Biochemist: The target is the damage-inducible protein DinB from a Spirochaetales bacterium: MTALAILKKWVDYNEQVNRDVEKILAPLSTGASPRWETPVGSFFKSAKGILNHIASSDLAWLRRFGDNGLAPSLKPLTADLPETGIGKILFNTWDEYVALRHKLDQAWKLFVAEIPESRLDENFTYTNFQGKSVTAPWVGLILHLLNHQTHHRGALSQILDEWGIDNDYSGMTRVWML

The starting design is a 67-residue minibinder: MTPEEKIARIKFLLERFIAEVKGGAAALREEMRHGFGKTKEQLLKEFAENVKDYAEYFIKEVKEVLA

Co-folded model of the target and the binder:
Amino acid sequence: MTALAILKKWVDYNEQVNRDVEKILAPLSTGASPRWETPVGSFFKSAKGILNHIASSDLAWLRRFGDNGLAPSLKPLTADLPETGIGKILFNTWDEYVALRHKLDQAWKLFVAEIPESRLDENFTYTNFQGKSVTAPWVGLILHLLNHQTHHRGALSQILDEWGIDNDYSGMTRVWML
Amino acid sequence: MTPEEKIARIKFLLERFIAEVKGGAAALREEMRHGFGKTKEQLLKEFAENVKDYAEYFIKEVKEVLA
């Protein structure tokens, strides 16, 4: 099995779980004090805040992949999406979130369909927060983002558990079962 | 909306605004570990601009409740 085939499975898993999150959170997005916006504990986040952070990271990186010529569809697909930034809120309503998340999941699917496997091992050099050059292979940066979704959905799962709402965002085997 | 419902809504909006500021600070902390091409000064300026946006949106919604 190739590295690219594994990435495609992970993208498929992330999309499936993102739809499951939508099913659970949709009824929590209504009313005068929607629960998806309710602040949670000392962790400084809400369910909406977690979803915004995931979406912001995905969008920023998908634009960077497009700007580096990894996949021709990424630039036009992301051109009309919101600007990203530290703490920038990309959506205010549930419907805006759903529209954005669906476009990001489509962009991920097109990205892994278009990227040549030979580009996965190529290095990318960028300047970090401290002004230092850092070099990593594209596959490592892609894995970081796929794992970033899983990591933050784990925080969302904990919030849902505290609310007594059944959920399961750990079962990646769903895209591997024959 | 009753006066009690308006008060409850405004309290919720205030708590959400505070959570947005704290969430933005958490995002800043993560970016400081993995930031790409931005200095600490640029990140802090960007965060401050976004806190202003949180406050403006909060004020807008409070005005709608009180209208």
């Amino acid at each position: 099995m190739t590295a690219l085939a594994i990435l495609k499975k992970w993208v498929d898993y992330n999309e499936q779980v993102n739809r499951d999150v939508e099913k659970i959170l949709a009824p929590l997005s209504t009313g005068a004090s929607p629960r998806w916006e309710t602040p949670v504990g000392s962790f400084f986040k809400s369910a909406k805040g977690i979803l915004n952070h995931i979406a912001s990271s995905d969008l920023a990186w998908l634009r960077r992949f497009g700007d580096n010529g990894l996949a021709p569809s990424l630039k036009p697909l992301t051109a009309d999406l919101p600007e990203t930034g530290i703490g920038k809120i990309l959506f205010n309503t549930w419907d805006e979130y759903v529209a954005l998340r669906h476009k990001l999941d489509q962009a991920w699917k097109l990205f892994v369909a278009e990227i040549p496997e030979s580009r996965l091992d190529e290095n990318f050099t960028y300047t970090n927060f401290q002004g230092k050059s850092v070099t990593a292979p594209w596959v490592g940066l892609i894995l970081h983002l796929l794992n970033h979704q899983t990591h933050h959905r784990g925080a969302l799962s904990q919030i849902l558990d505290e609310w007594g709402i059944d959920n399961d965002y750990s079962g990646m085997t769903r895209v591997w079962m024959l | 909306m009753t006066p009690e419902e308006k008060i409850a809504r405004i309290k919720f909006l205030l708590e959400r605004f505070i959570a947005e500021v704290k969430g933005g600070a958490a995002a800043l902390r993560e970016e400081m570990r993995h930031g790409f091409g931005k200095t600490k000064e640029q990140l802090l300026k960007e965060f401050a601009e976004n806190v202003k946006d949180y406050a403006e949106y909060f004020i807008k919604e409070v005005k709608e409740v009180l209208a």

Where do they meet?

Structural biologist: The binder's two helices and connecting loop lie largely against target loops. Its first helix reaches target A32, P34, E37 and P39, its loop meets W61, Y126 and F129, and its second helix runs along I86 to N92. Every structure and binding effect here is computed, and none is measured.

Biochemist: What does the first step do, with F to K at position 36 and E to D at 46?

Structural biologist: Binder loop residue F36 rests on target W61 and Y126, while E46, in the second helix, hydrogen-bonds to the backbone of target I86. The pair gives a predicted loss, with no reliable pose. Lysine may suit that aromatic patch poorly, or aspartate may be too short.

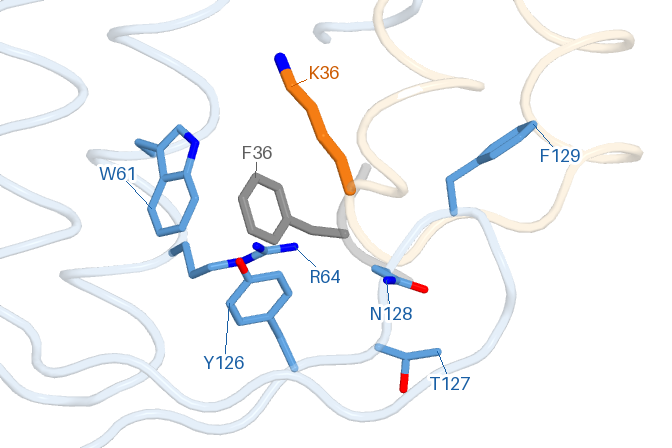
F36K laid onto the earlier pose near target W61 and Y126, with the old side chain gray, the new orange and target residues blue. The close-ups each come from a single predicted structure, whose polar contacts are dashed; the text follows the consensus of the predictions, so the two can differ.

Biochemist: And E to A at 15, with N to S at 50?

Structural biologist: E15, in the first helix, grazes target P39; N50, in the second, hydrogen-bonds to target I86's backbone and contacts G87 and K88. The predicted gain is large, making this the working design. S50 bonds to the backbones of both I86 and K88, so a small hydroxyl probably fits this loop well, though neither substitution is isolated. Elsewhere, binder E30 bonds to target H152, and binder D53 pairs with K88.

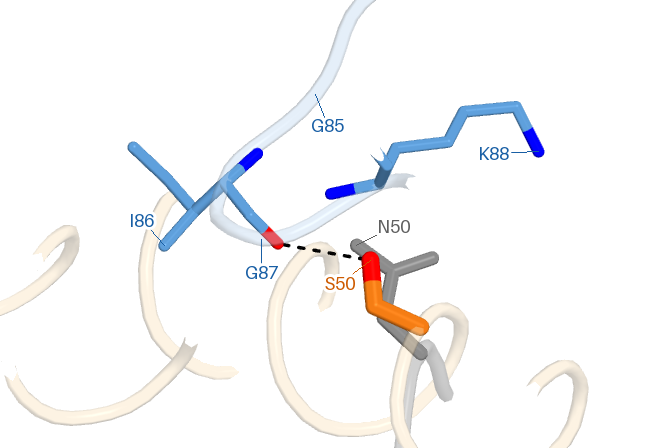
N50S beside target I86, G87 and K88.

Biochemist: Next, R to S at 9 and E to P at 20?

Structural biologist: Both are in the first helix, R9 bonding to target A32's backbone and E20 touching target I89. The variant scores far below the working design and has no dependable pose. Serine has little reach, and proline may disrupt the helix.

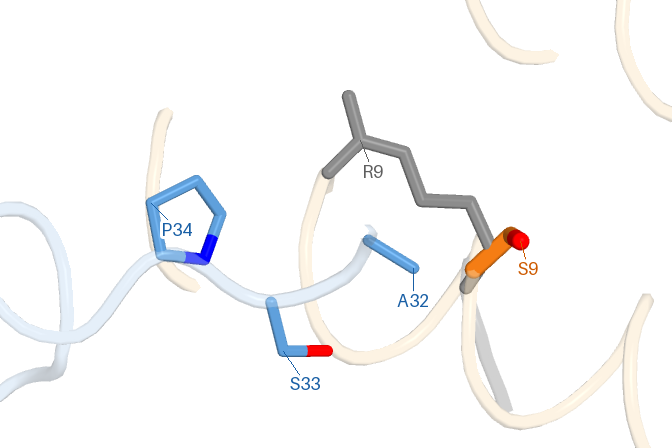
R9S laid onto the earlier pose near target A32, S33 and P34.

Biochemist: What about A back to E at 15, with F to I at 36?

Structural biologist: A15 skims target P39. F36 now contacts target W61, Y126 and H144, and its backbone bonds to R64. Predicted binding is about unchanged, so the working design stays. E15 also skims P39, and I36 keeps W61 and Y126, suggesting an aromatic ring is optional there.

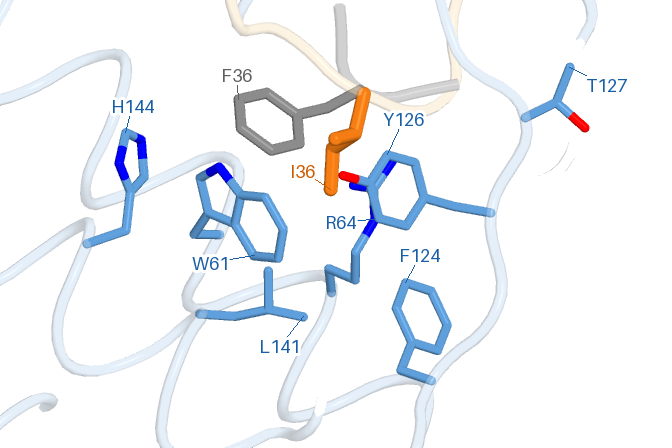
F36I among target W61, Y126 and H144.

Biochemist: Then E to R at 20 and L to T at 28?

Structural biologist: E20 lies against target I89, and L28, further along that helix, against target I86. The calculation strongly disfavors the pair. R20 keeps I89 but brings positive charge near target K48, while T28 hardly reaches I86. Repulsion and lost hydrophobic contact could both contribute.

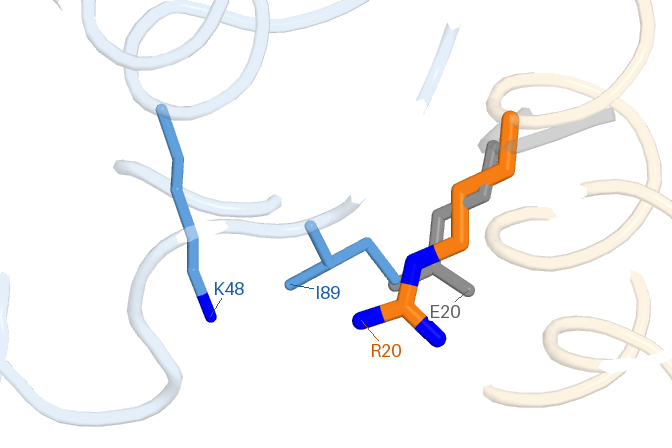
E20R near target K48 and I89.

Biochemist: Suppose E to R at 20 comes with L to I at 28?

Structural biologist: From the same contacts with target I89 and I86, predicted binding is weaker than the working design's, but less severely. I28 retains I86, which probably explains its edge over threonine. R20 still approaches target K48.

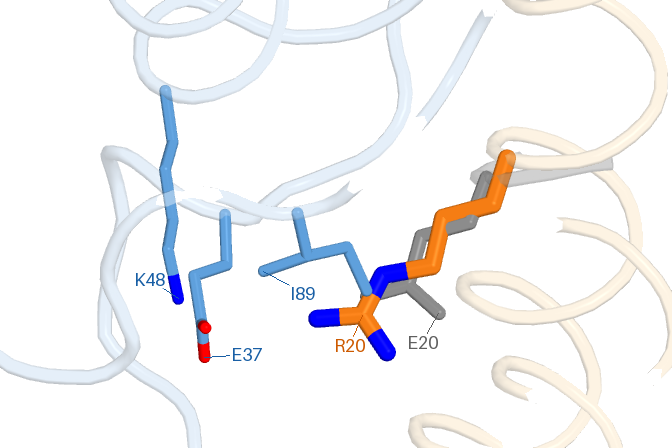
E20R with target E37, K48 and I89.

Biochemist: How about T to P at 39 and Y to R at 57?

Structural biologist: Binder T39, in the loop, brushes target F129; Y57, in the second helix, leans on target N92. This is predicted to bind more tightly and becomes the working design. R57 forms a salt bridge with target E37 and hydrogen-bonds to N92, plausibly outweighing its proximity to K48. The proline makes no consistent contact but might stiffen the loop.

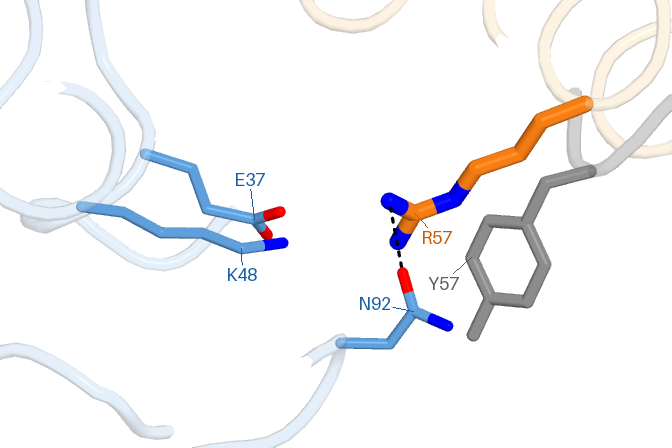
Y57R among target E37, K48 and N92.

Biochemist: What follows from R to Y at 9 and E to Y at 46?

Structural biologist: R9 and E46 hydrogen-bond to the target backbone at A32 and I86, respectively. A large predicted loss follows. Y9 only grazes A32 and S33, and Y46 touches I86 without bonding, so the missing hydrogen bonds are a likely cause.

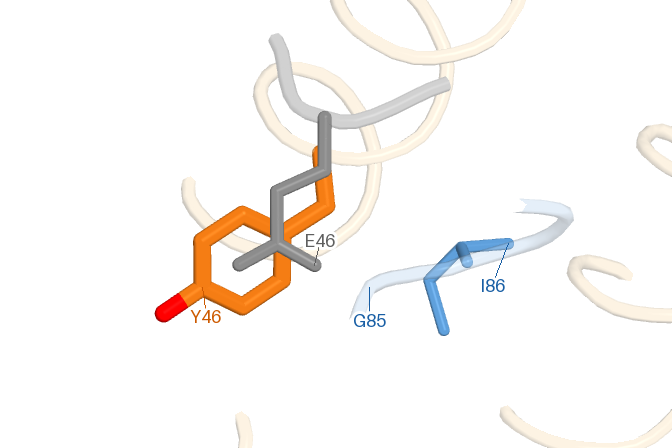
E46Y beside target G85 and I86.

Biochemist: And A to L at 19, with L to I at 43?

Structural biologist: A19, in the first helix, sits against target P39 and F44; L43, in the second, against target I86 and F129. Predicted binding is much weaker. I43 keeps both partners, but L19 trades F44 for T38 and K45, and binder R57 loses its salt bridge. The extra bulk may shift the binder.

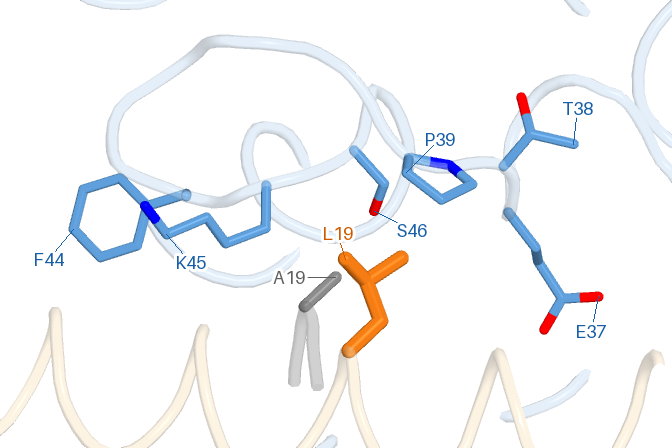
A19L near target T38, P39, F44 and K45.

Biochemist: What of K to R at 22, with E to Y at 46?

Structural biologist: K22, in the first helix, contacts target F44, and E46 bonds to target I86. This pair scores far below the working design. R22 retains F44, though binder I18 and A19 lose it. Y46 again lacks the backbone bond, adding to the suspicion that it matters.

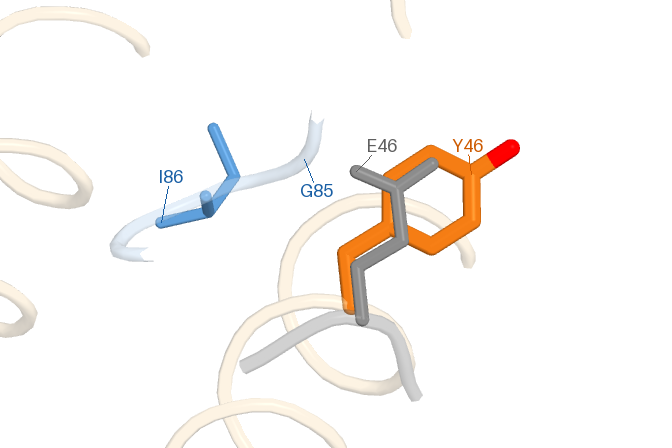
E46Y next to target G85 and I86.

Biochemist: Now F to T at 12 and E to F at 31?

Structural biologist: In the first helix, F12 covers target S33, P34 and E37, while E31 touches target I86. The variant is predicted to bind far more weakly. F31 keeps I86, but T12 has no lasting contact, and binder R16 loses its salt bridge to E37. Threonine is probably too small to cover that patch.

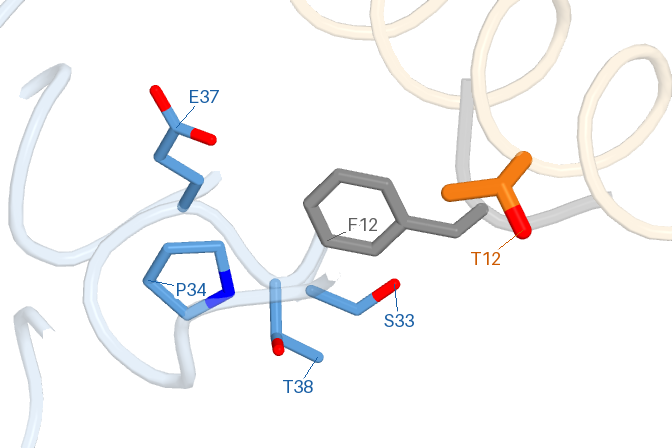
F12T opposite target S33, P34 and E37.

Biochemist: Then G to S at 24 and E to N at 30?

Structural biologist: Also in the first helix, G24 lightly touches target I86 and G87, and E30 hydrogen-bonds to target H53, H148 and H152. The predicted loss is large, and the pose uncertain. Shorter, neutral asparagine may serve the histidines poorly, or serine may crowd glycine's space.

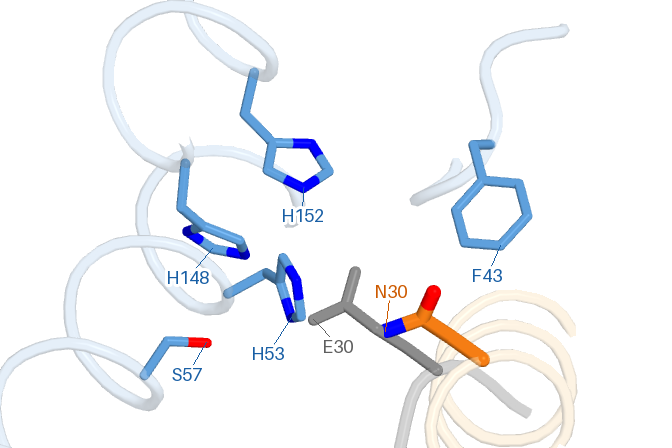
E30N near target H53, H148 and H152.

Biochemist: What happens with A to E at 15 and K to E at 40?

Structural biologist: A15 now nestles against target P39, and K40, starting the second helix, against target F129. The calculation disfavors this pair. Both glutamates make only glancing contact. Since E15 appeared earlier without a net loss, losing lysine's long stem against the ring may matter more, though the background differs.

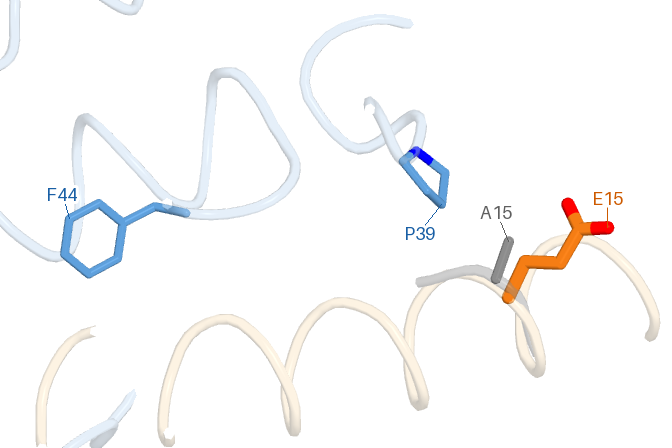
A15E near target P39 and F44.

Biochemist: And L to I at 43, with E to F at 46?

Structural biologist: L43 contacts target I86 and F129; E46 bonds to that isoleucine's backbone. Predicted binding is far weaker, with no trustworthy pose. Phenylalanine's side chain cannot supply the bond, and beta-branched isoleucine may fit the helix poorly.

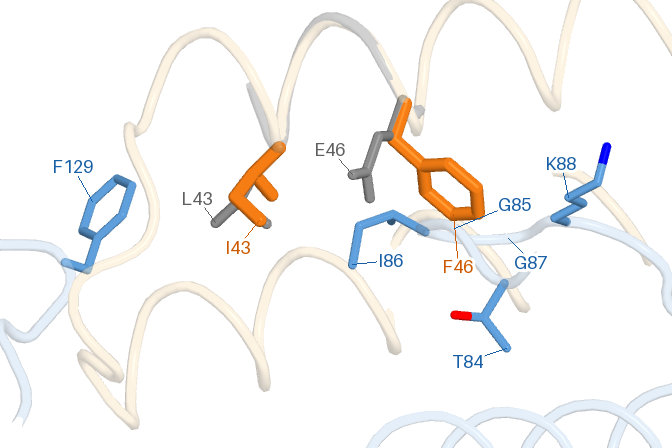
E46F and L43I laid onto the earlier pose near target I86 and F129.

Biochemist: How about F to L at 36 and L to A at 43?

Structural biologist: F36 now touches target W61, Y126, L141 and H144, and L43 lies against target I86 and F129. The variant scores above the working design and replaces it. L36 keeps only H144, while A43 retains both partners. These contacts don't explain the gain, though smaller side chains may let the binder settle differently: its A26 now meets target F43 and F44.

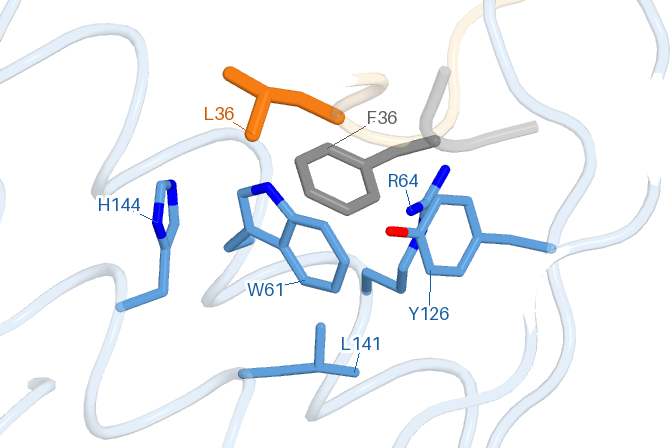
F36L with target W61, Y126, L141 and H144.

Biochemist: Next, R to E at 16 and A to W at 27?

Structural biologist: In the first helix, R16 forms a salt bridge with target E37, and A27 skirts target F44, H53, I86 and G87. This is heavily disfavored by the calculation. W27 presses against those residues and S56, but E16 faces E37 with like charge. Repulsion, crowding or both could be responsible.

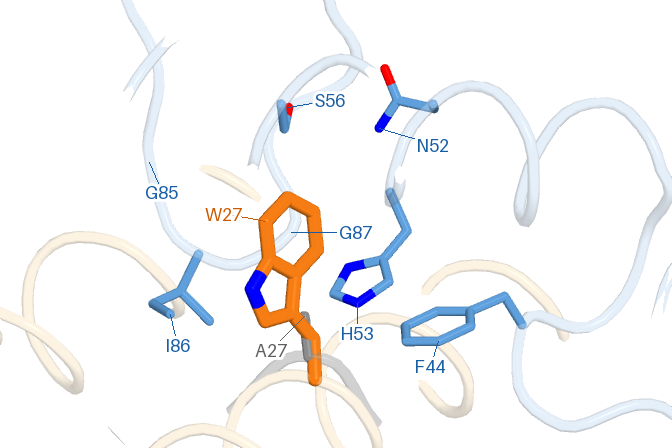
A27W among target F44, H53, S56, I86 and G87.

Biochemist: What about F to Y at 12 and G to H at 37?

Structural biologist: F12 covers target S33, P34 and E37; the backbone of binder G37, in the loop, bonds to target R64. The result is a predicted loss. H37 keeps that bond, while Y12 bonds to P34's backbone but gives up close packing with P34 and E37. The hydroxyl may displace the ring, or the loop may need glycine's flexibility.

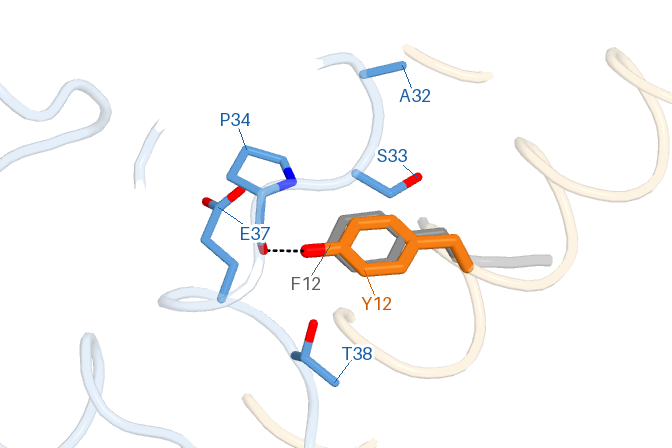
F12Y beside target S33, P34 and E37.

Biochemist: And E to K at 20, with L to I at 36?

Structural biologist: E20 touches target I89, and L36 target H144. This is predicted to bind more weakly. I36 reaches W61 and Y126, but K20 finds no stable partner, and binder D53 and R57 lose their salt bridges. As with arginine, positive charge at 20 is a plausible culprit.

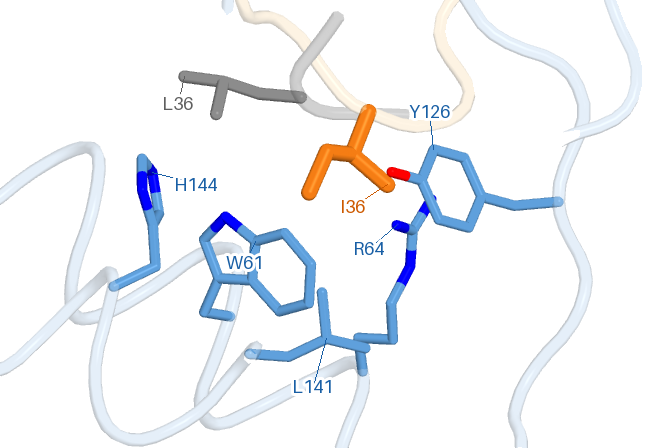
L36I near target W61, Y126 and H144.

Biochemist: Which design is best overall?

Structural biologist: The one carrying A15, S50, P39, R57, L36 and A43, which scores far above the start and has a confidently predicted interface: MTPEEKIARIKFLLARFIAEVKGGAAALREEMRHGLGKPKEQALKEFAESVKDYAERFIKEVKEVLA

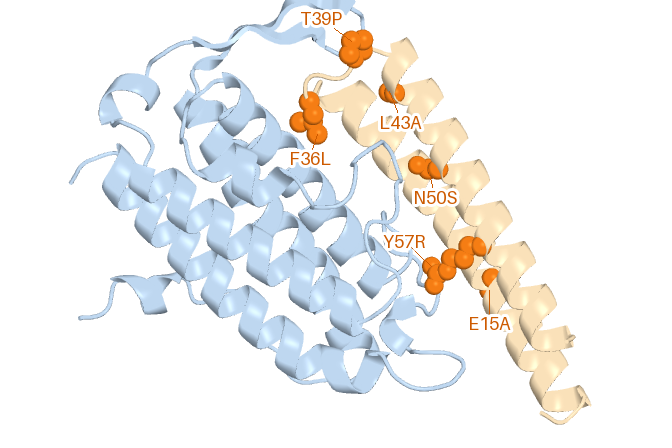
The final complex, target pale blue and binder pale orange, with side chains that differ from the start as orange spheres.

Biochemist: So what does this target want from a binder?

Structural biologist: The substitutions come in pairs, so individual preferences are inferences. The predictions favor hydrogen bonds to the target's loop backbones from binder R9, E46, S50 and Y54. They favor arginines at 16 and 57 facing target E37, aspartate at 53 facing K88, and glutamate at 30 facing the histidines. For packing, they favor phenylalanine at 12 over target P34, leucine at 28 and alanine at 43 against I86 and F129, lysine at 40 along F129, and leucine at 36, with 19 and 27 kept small.

The predictions argue against positive charge or proline at binder position 20, negative charge at 16, threonine at 12 or 28, isoleucine at 43, and aspartate or aromatic rings at 46.